Q: The target is a gamma-butyrobetaine hydroxylase-like N-terminal domain-containing protein from Magnetococcales.

Target sequence: MKLDQTRFGSAHLPTEIRQISAEKVLEITWENGLKSRYSMEALRVFCPCAECRGHTPDQKKLIDGKLDVTLKMIEPVGHYAVRLGFSDDHDSGIYDWEMLFDLDENMETYWKGYEAELQQAGKRRRPSVFAIKVV

Starting minibinder: QFREKIYPDDSVKYIEPLRVERKGNYIYFYYRYITKDGIIFYLTIEITPDEDGDEDIRLRWRRQ

Computed backbone of the complex, before any changes:
């Protein structure tokens, strides 16, 4: 849900977005000069699309195995969001500026919660690599 | 190669491609956004190869 605030009271507008492929990072520079950096994994893990987030909190998917994911598409959506496409072909998330700012501001808490969910589910950030045995 | 794609949304009346420039290994795309309430923004998309042969992408917005 987007906050209904004035531009001065909620200056969550980017002036620049950089995809930095060597670091697997998306960097946002905001109008107030602050910079936010997002790992491509974190953006994939916290994708806001209906498939990943669900319509209610209990429908939220636990996304695992995305440690090495990269961005392959950044598509501006008007002047209020970007759509991100990832190397696993997931491309349905629209990331508005409020969501991105909240994600950076609260990343430590969200990431600790994510890691706890992975541990409880017996899942990992690393992709599974198994030899397929033909019987 | 990865390409940026721009599409209108409910708040945007028109997106006008302005020009494409090449300066060395850099490719620049320039766009003008006009919102339904008449606000004008400019978007520049810069694409460069990085040292590993992947592309780095930079988007810049400027309000008129």
């Amino acid at each position: 849900m987007k906050l209904d605030q004035t531009r001065f009271g909620s200056a969550h507008l980017p002036t620049e977005i950089r995809q930095i492929s060597a670091e697997k990072v998306l960097e946002i520079t905001w109008e107030n000069g602050l910079k936010s950096r997002y790992s491509m994994e974190a953006l994939r893990v916290f994708c806001p699309c209906a498939e990943c987030r669900g319509h209610t909190p209990d429908q939220k998917k636990l996304i695992d195995g995305k440690l090495d994911v990269t961005l392959k598409m950044i598509e501006p959506v008007g002047h209020y969001a970007v759509r991100l496409g990832f190397s696993d072909d997931h491309d349905s998330g629209i990331y508005d500026w409020e969501m991105l700012f909240d994600l950076d501001e609260n990343m430590e808490t969200y990431w600790k919660g994510y890691e706890a969910e992975l541990q409880q589910a017996g899942k990992r950030r690393r992709p599974s690599v198994f030899a397929i045995k033909v019987v | 190669q990865f390409r940026e794609k721009i599409y209108p949304d409910d708040s945007v009346k028109y997106i006008e491609p302005l020009r494409v420039e090449r300066k060395g290994n850099y490719i620049y795309f320039y766009y003008r956004y006009i919102t339904k309430d008449g606000i004008i923004f400019y978007l520049t998309i810069e694409i460069t190869p990085d040292e590993d042969g992947d592309e780095d992408i930079r988007l810049r917005w400027r309000r008129q």

All structures and binding effects here are computed, and would need confirming by experiment.

What's the likely effect of p.Ile57Val with p.Arg60Ile, in the binder's fourth strand?

A: Likely a gain in binding, so this becomes the current lead. Val57 keeps isoleucine's packing and backbone hydrogen bond with target Gln19. Ile60 gives up a salt bridge to target Glu16 and only grazes it and Thr15, while binder Leu59 gains packing against target Ile17. Valine and isoleucine suit strands, but neither change can be credited alone.

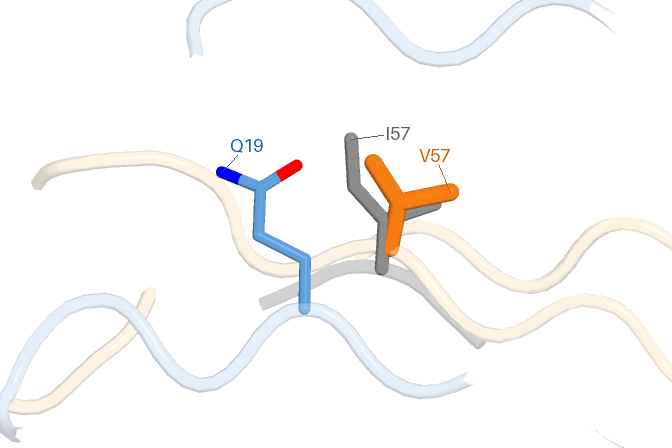
The p.Ile57Val change beside target Gln19, with the old side chain gray, the new one orange and target residues blue. Only one of the repeated predictions is pictured each time, with dashes for its possible hydrogen bonds; a bond that most other predictions lack is treated as absent in the text.

Q: Should I expect p.Trp61Phe, on the same strand, to boost binding?

A: Yes, a boost is predicted, and the change carries forward. The smaller ring still meets target Pro14, Ile17 and Trp97, and adds packing to the existing backbone bond with Thr15. The pose shifts: binder Tyr33 leaves target Gly78, while binder Arg63 reaches target Leu13 and Pro14, which may explain the gain.

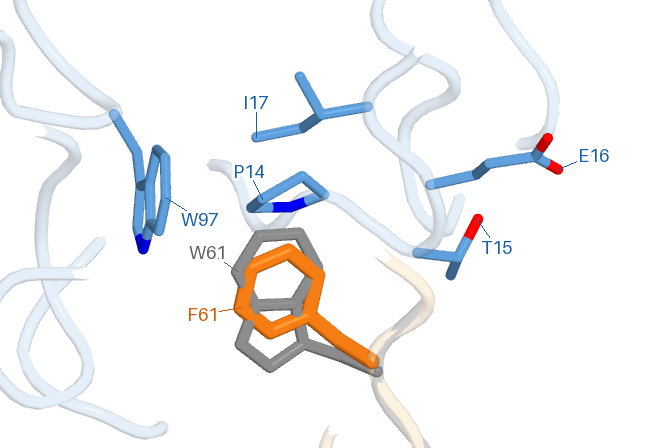
The p.Trp61Phe change among target Pro14, Thr15, Ile17 and Trp97.

Q: Would p.Phe41Asn in the third strand, with p.Asp54Ser, p.Asp56Leu and p.Leu59Tyr in the fourth, tighten or loosen the grip?

A: Loosen it greatly, by prediction, leaving no reliable pose. In the current lead, Phe41 rests against target Phe8 and His79, Asp56 hydrogen-bonds to target Ser21, and Leu59 nestles against target Ile17 and Ile74; binder Asp54 has no lasting partner. The loss cannot be pinned on one change.

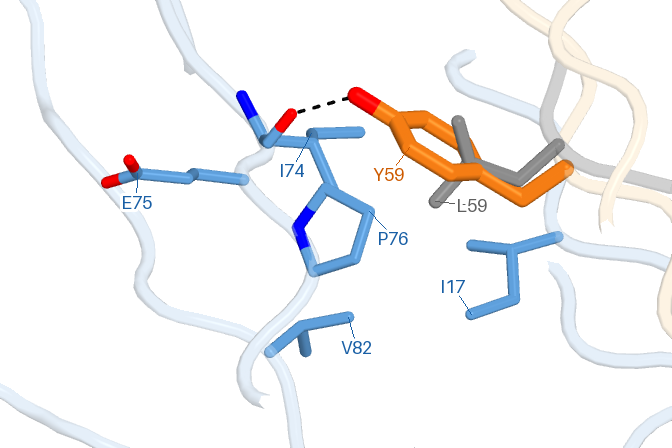
The p.Leu59Tyr change near target Ile17, Ile74, Pro76 and Val82.

Q: Is p.Phe41Trp likely to gain or lose affinity?

A: Likely neither; predicted affinity holds, and Phe41 stays. Tryptophan keeps target His79 but loses Phe8. As the pose shifts, binder Ser11 and Tyr33 gain hydrogen bonds to target His79, while binder Ile39 and Arg63 lose packing, so the effects may cancel.

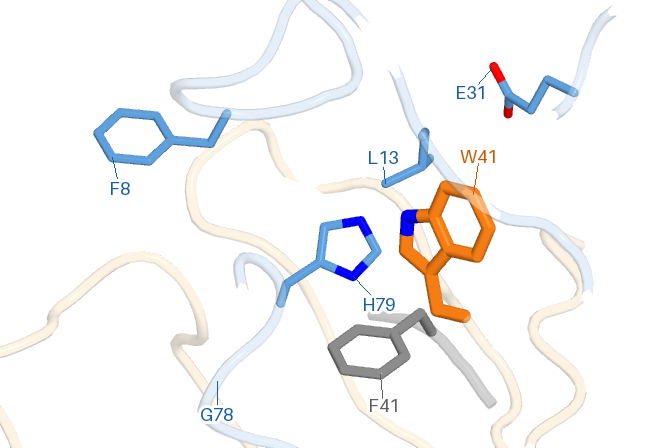
The p.Phe41Trp change near target Phe8 and His79.

Q: What's the likely effect of p.Asp54Tyr?

A: No real change is predicted, so it is not kept. Neither side chain holds a contact with the target, so the ring seems to have nothing to add.

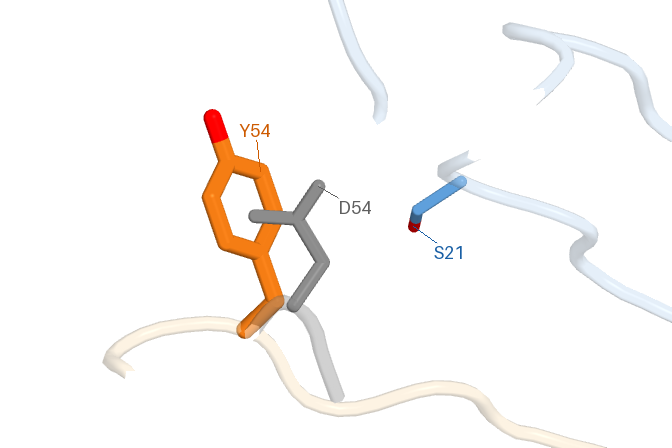
The p.Asp54Tyr change with target Ser21.

Q: Should I expect p.Asp56Ile with p.Leu59Tyr to boost binding?

A: No, expect a steep decline, with no dependable pose; the current lead stands. Isoleucine cannot make aspartate's side-chain hydrogen bonds to target Ser21, and tyrosine may be too bulky beside target Ile17 and Ile74. Both steps containing Tyr59 also remove binder Asp56, so either could be responsible.

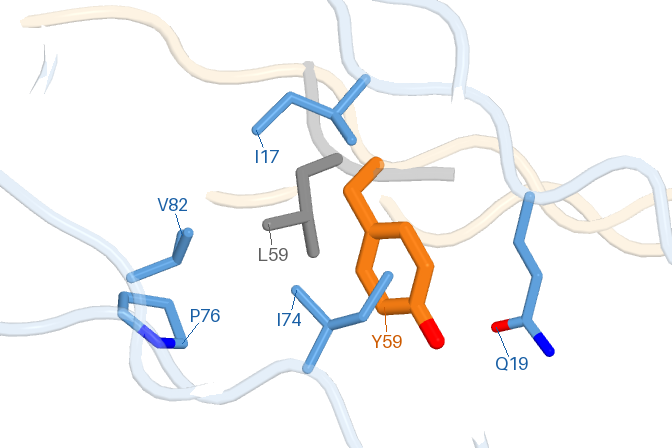
The p.Leu59Tyr change among target Ile17, Gln19, Ile74 and Pro76.

Q: Would p.Tyr7Arg, in a binder loop, tighten or loosen the grip?

A: Neither, the prediction says, and it is set aside. Tyrosine lies against target Asp96. In a shifted pose, arginine forms a salt bridge with target Glu75 but also nears target Arg83, whose like charge may offset the attraction.

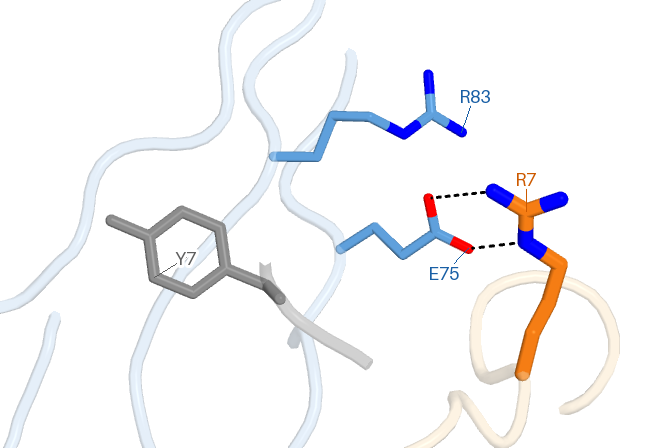
The p.Tyr7Arg change near target Glu75 and Arg83, with the old binder laid onto the new pose.

Q: Assess whether p.Arg63Lys, in the binder's tail, is likely to gain or lose affinity.

A: It is predicted to lose affinity, so Arg63 stays. Lysine keeps the salt bridge to target Glu31, but loses packing against Phe8, Leu13 and Pro14 and the hydrogen bond to Pro14's backbone. The pose moves, and binder Gln64 lets go of target Arg7. Charge alone apparently cannot replace arginine's broad, hydrogen-bonding tip.

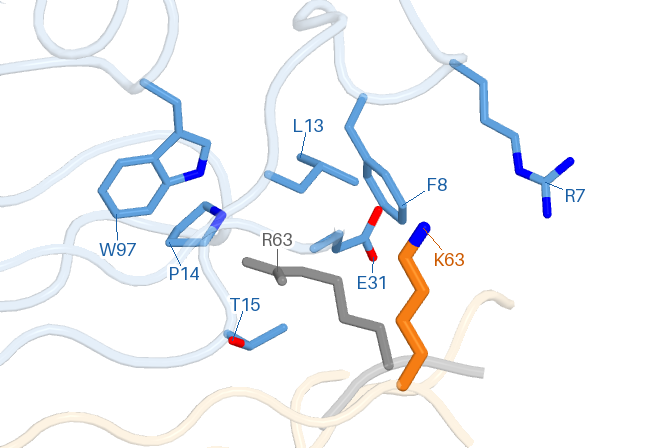
The p.Arg63Lys change among target Phe8, Leu13, Pro14 and Glu31.

Q: What's the likely effect of p.Ile60His?

A: A large predicted loss in binding, so Ile60 stays. Both residues merely brush target Thr15 and Glu16, so their own contacts don't explain it. The effect may be indirect: the pose shifts, and although binder Val57 gains packing with target Gln19, binder Leu59 loses it with target Ile17, and binder Ile39 and Arg63 leave target Phe8.

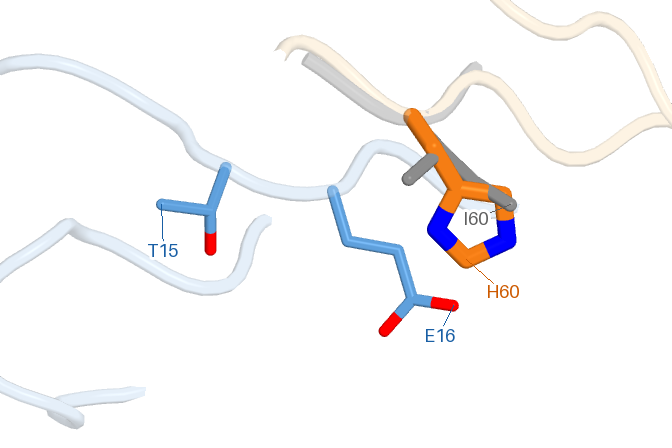
The p.Ile60His change beside target Thr15 and Glu16.

Q: Should I expect the loop change p.Val12Ala to boost binding?

A: No, expect a decline; it is not kept. Valine touches target Gly78, which alanine seems too short to reach. Binder Ile39 and Arg63 also lose target Phe8, and Arg63 its hydrogen bond to target Pro14. New packing by binder Ser11 and Tyr33 apparently falls short of compensating.

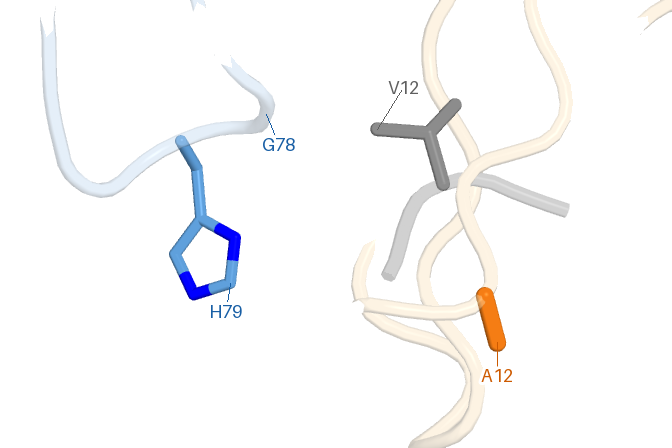
The p.Val12Ala change beside target Gly78 and His79.

Q: Would p.Lys5Arg tighten or loosen the grip?

A: Neither, as modelled, and the current lead stands. This loop position keeps its positive charge and engages the target with neither side chain.

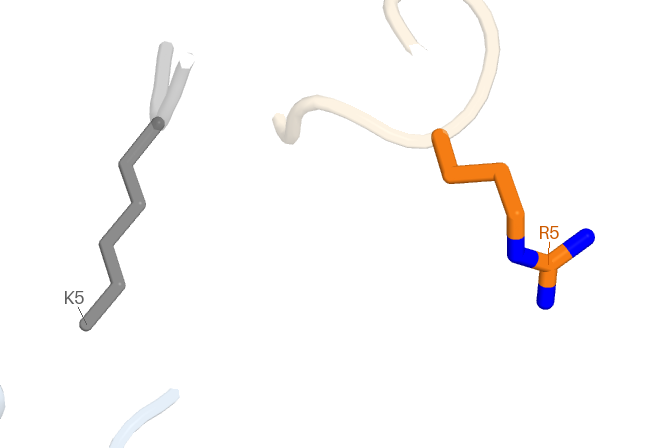
The p.Lys5Arg change, with the old binder laid onto the new pose and no target residue close enough to draw.

Q: Is p.Leu59Glu with p.Arg63Tyr likely to gain or lose affinity?

A: It is predicted to lose a great deal, with no trustworthy pose, and is dropped. Glutamate would put a charge against the hydrophobic target residues Ile17 and Ile74, while tyrosine cannot keep arginine's salt bridge to target Glu31. Either or both could matter.

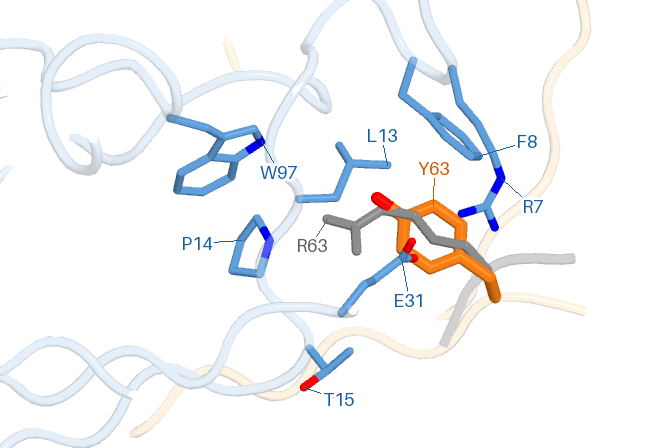
The p.Arg63Tyr change near target Phe8, Pro14 and Glu31, with the variant laid onto the earlier design's pose.

Q: What's the likely effect of p.Phe2Ala?

A: Likely no real change in computed binding, so Phe2 stays. This loop residue touches target Ile74 in the starting design, but has no stable contact in the current lead, and alanine makes none either.

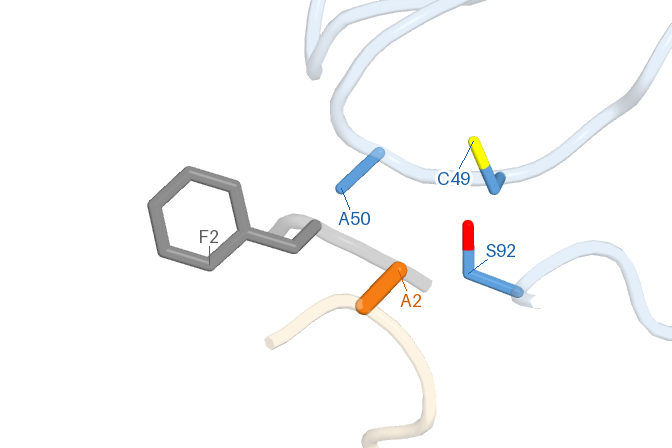
The p.Phe2Ala change with target Cys49, Ala50 and Ser92, the old binder laid onto the new pose.

Q: Should I expect p.Lys5Arg, p.Tyr7Lys, p.Val12Ile and p.Asp37Lys, all in loops, to boost binding together?

A: Yes, a boost is predicted, and all four carry forward. Ile12 keeps valine's contact with target Gly78, Lys7 gives up tyrosine's with target Asp96, and binder positions 5 and 37 lack a lasting partner before and after. The contacts don't explain the gain, and only p.Lys5Arg has a step of its own, where it makes little difference.

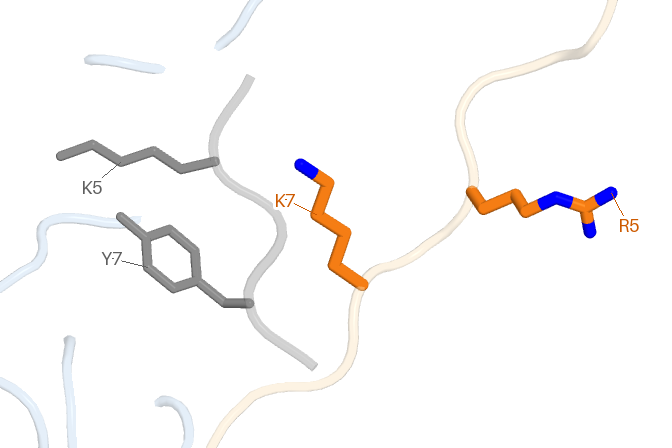
The p.Tyr7Lys and p.Lys5Arg changes, with the old binder laid onto the new pose and no target residue close enough to draw.

Q: Would p.Phe41Trp with p.Phe61Asn tighten or loosen the grip?

A: Loosen it sharply, by prediction, with no reliable pose; neither is kept. Since p.Phe41Trp alone is about neutral in an earlier lead, suspicion falls on Asn61. Small and polar, it probably cannot replace a ring lying against target Pro14, Thr15, Ile17 and Trp97.

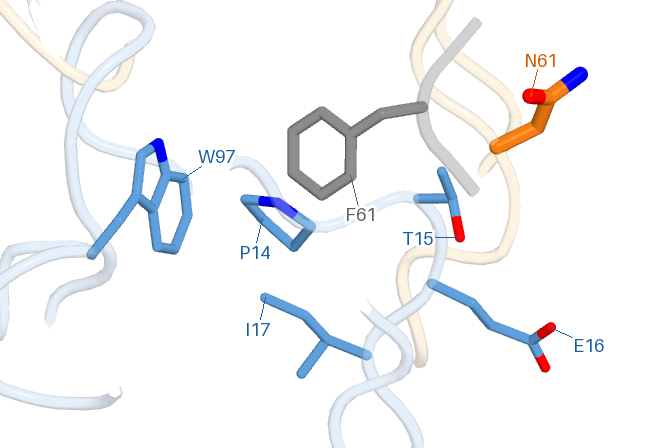
The p.Phe61Asn change among target Pro14, Ile17 and Trp97, with the variant laid onto the earlier design's pose.

Q: Assess whether p.Asp50Asn, in the third strand, is likely to gain or lose affinity.

A: It is predicted to gain affinity and becomes the current lead. Aspartate only skims target Ser21, whereas asparagine packs against it and forms a hydrogen bond. Its neutral amide may sit more easily beside a serine already bonded to binder Asp56. Binder Asp9, Ile39 and Asp56 also gain packing with target Gly78, Arg7 and Gln19, respectively.

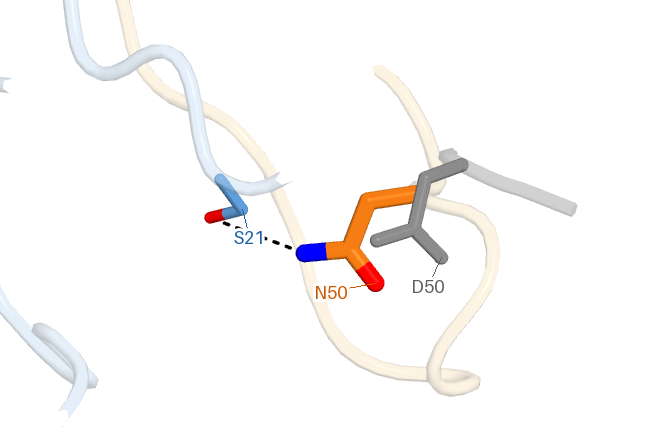
The p.Asp50Asn change beside target Ser21.

Q: Which design comes out best overall?

A: That one, with a confidently modelled interface and far better predicted binding than the start. It carries p.Lys5Arg, p.Tyr7Lys, p.Val12Ile, p.Asp37Lys, p.Asp50Asn, p.Ile57Val, p.Arg60Ile and p.Trp61Phe.

Final sequence: QFRERIKPDDSIKYIEPLRVERKGNYIYFYYRYITKKGIIFYLTIEITPNEDGDEDVRLIFRRQ

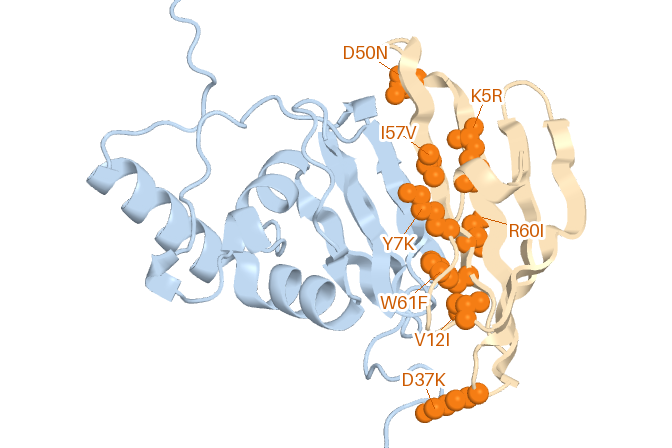
The whole final complex, target pale blue and binder pale orange, with side chains that differ from the start as orange spheres.

Q: What does this target want from a binder?

A: The predictions favor a strand whose positions 57, 59 and 61 pair backbone to backbone with target Gln19, Ile17 and Thr15. Leucine at 59 and phenylalanine at 61 cover the hydrophobic surface around target Ile17, and isoleucine suits 60 despite scant contact.

Around that strand, they favor Asn50 and Asp56 hydrogen-bonding to target Ser21, an aromatic ring at 41 against target His79, valine or isoleucine at 12 against target Gly78, and arginine at 63 spanning target Pro14 and Glu31. Binder positions 2, 5, 7 and 54 tolerate the changes tried.

They disfavor histidine at 60, lysine at 63 and alanine at 12. On evidence from combined changes only, they also argue against tyrosine or glutamate at 59, a hydrophobic residue at 56 and asparagine at 61.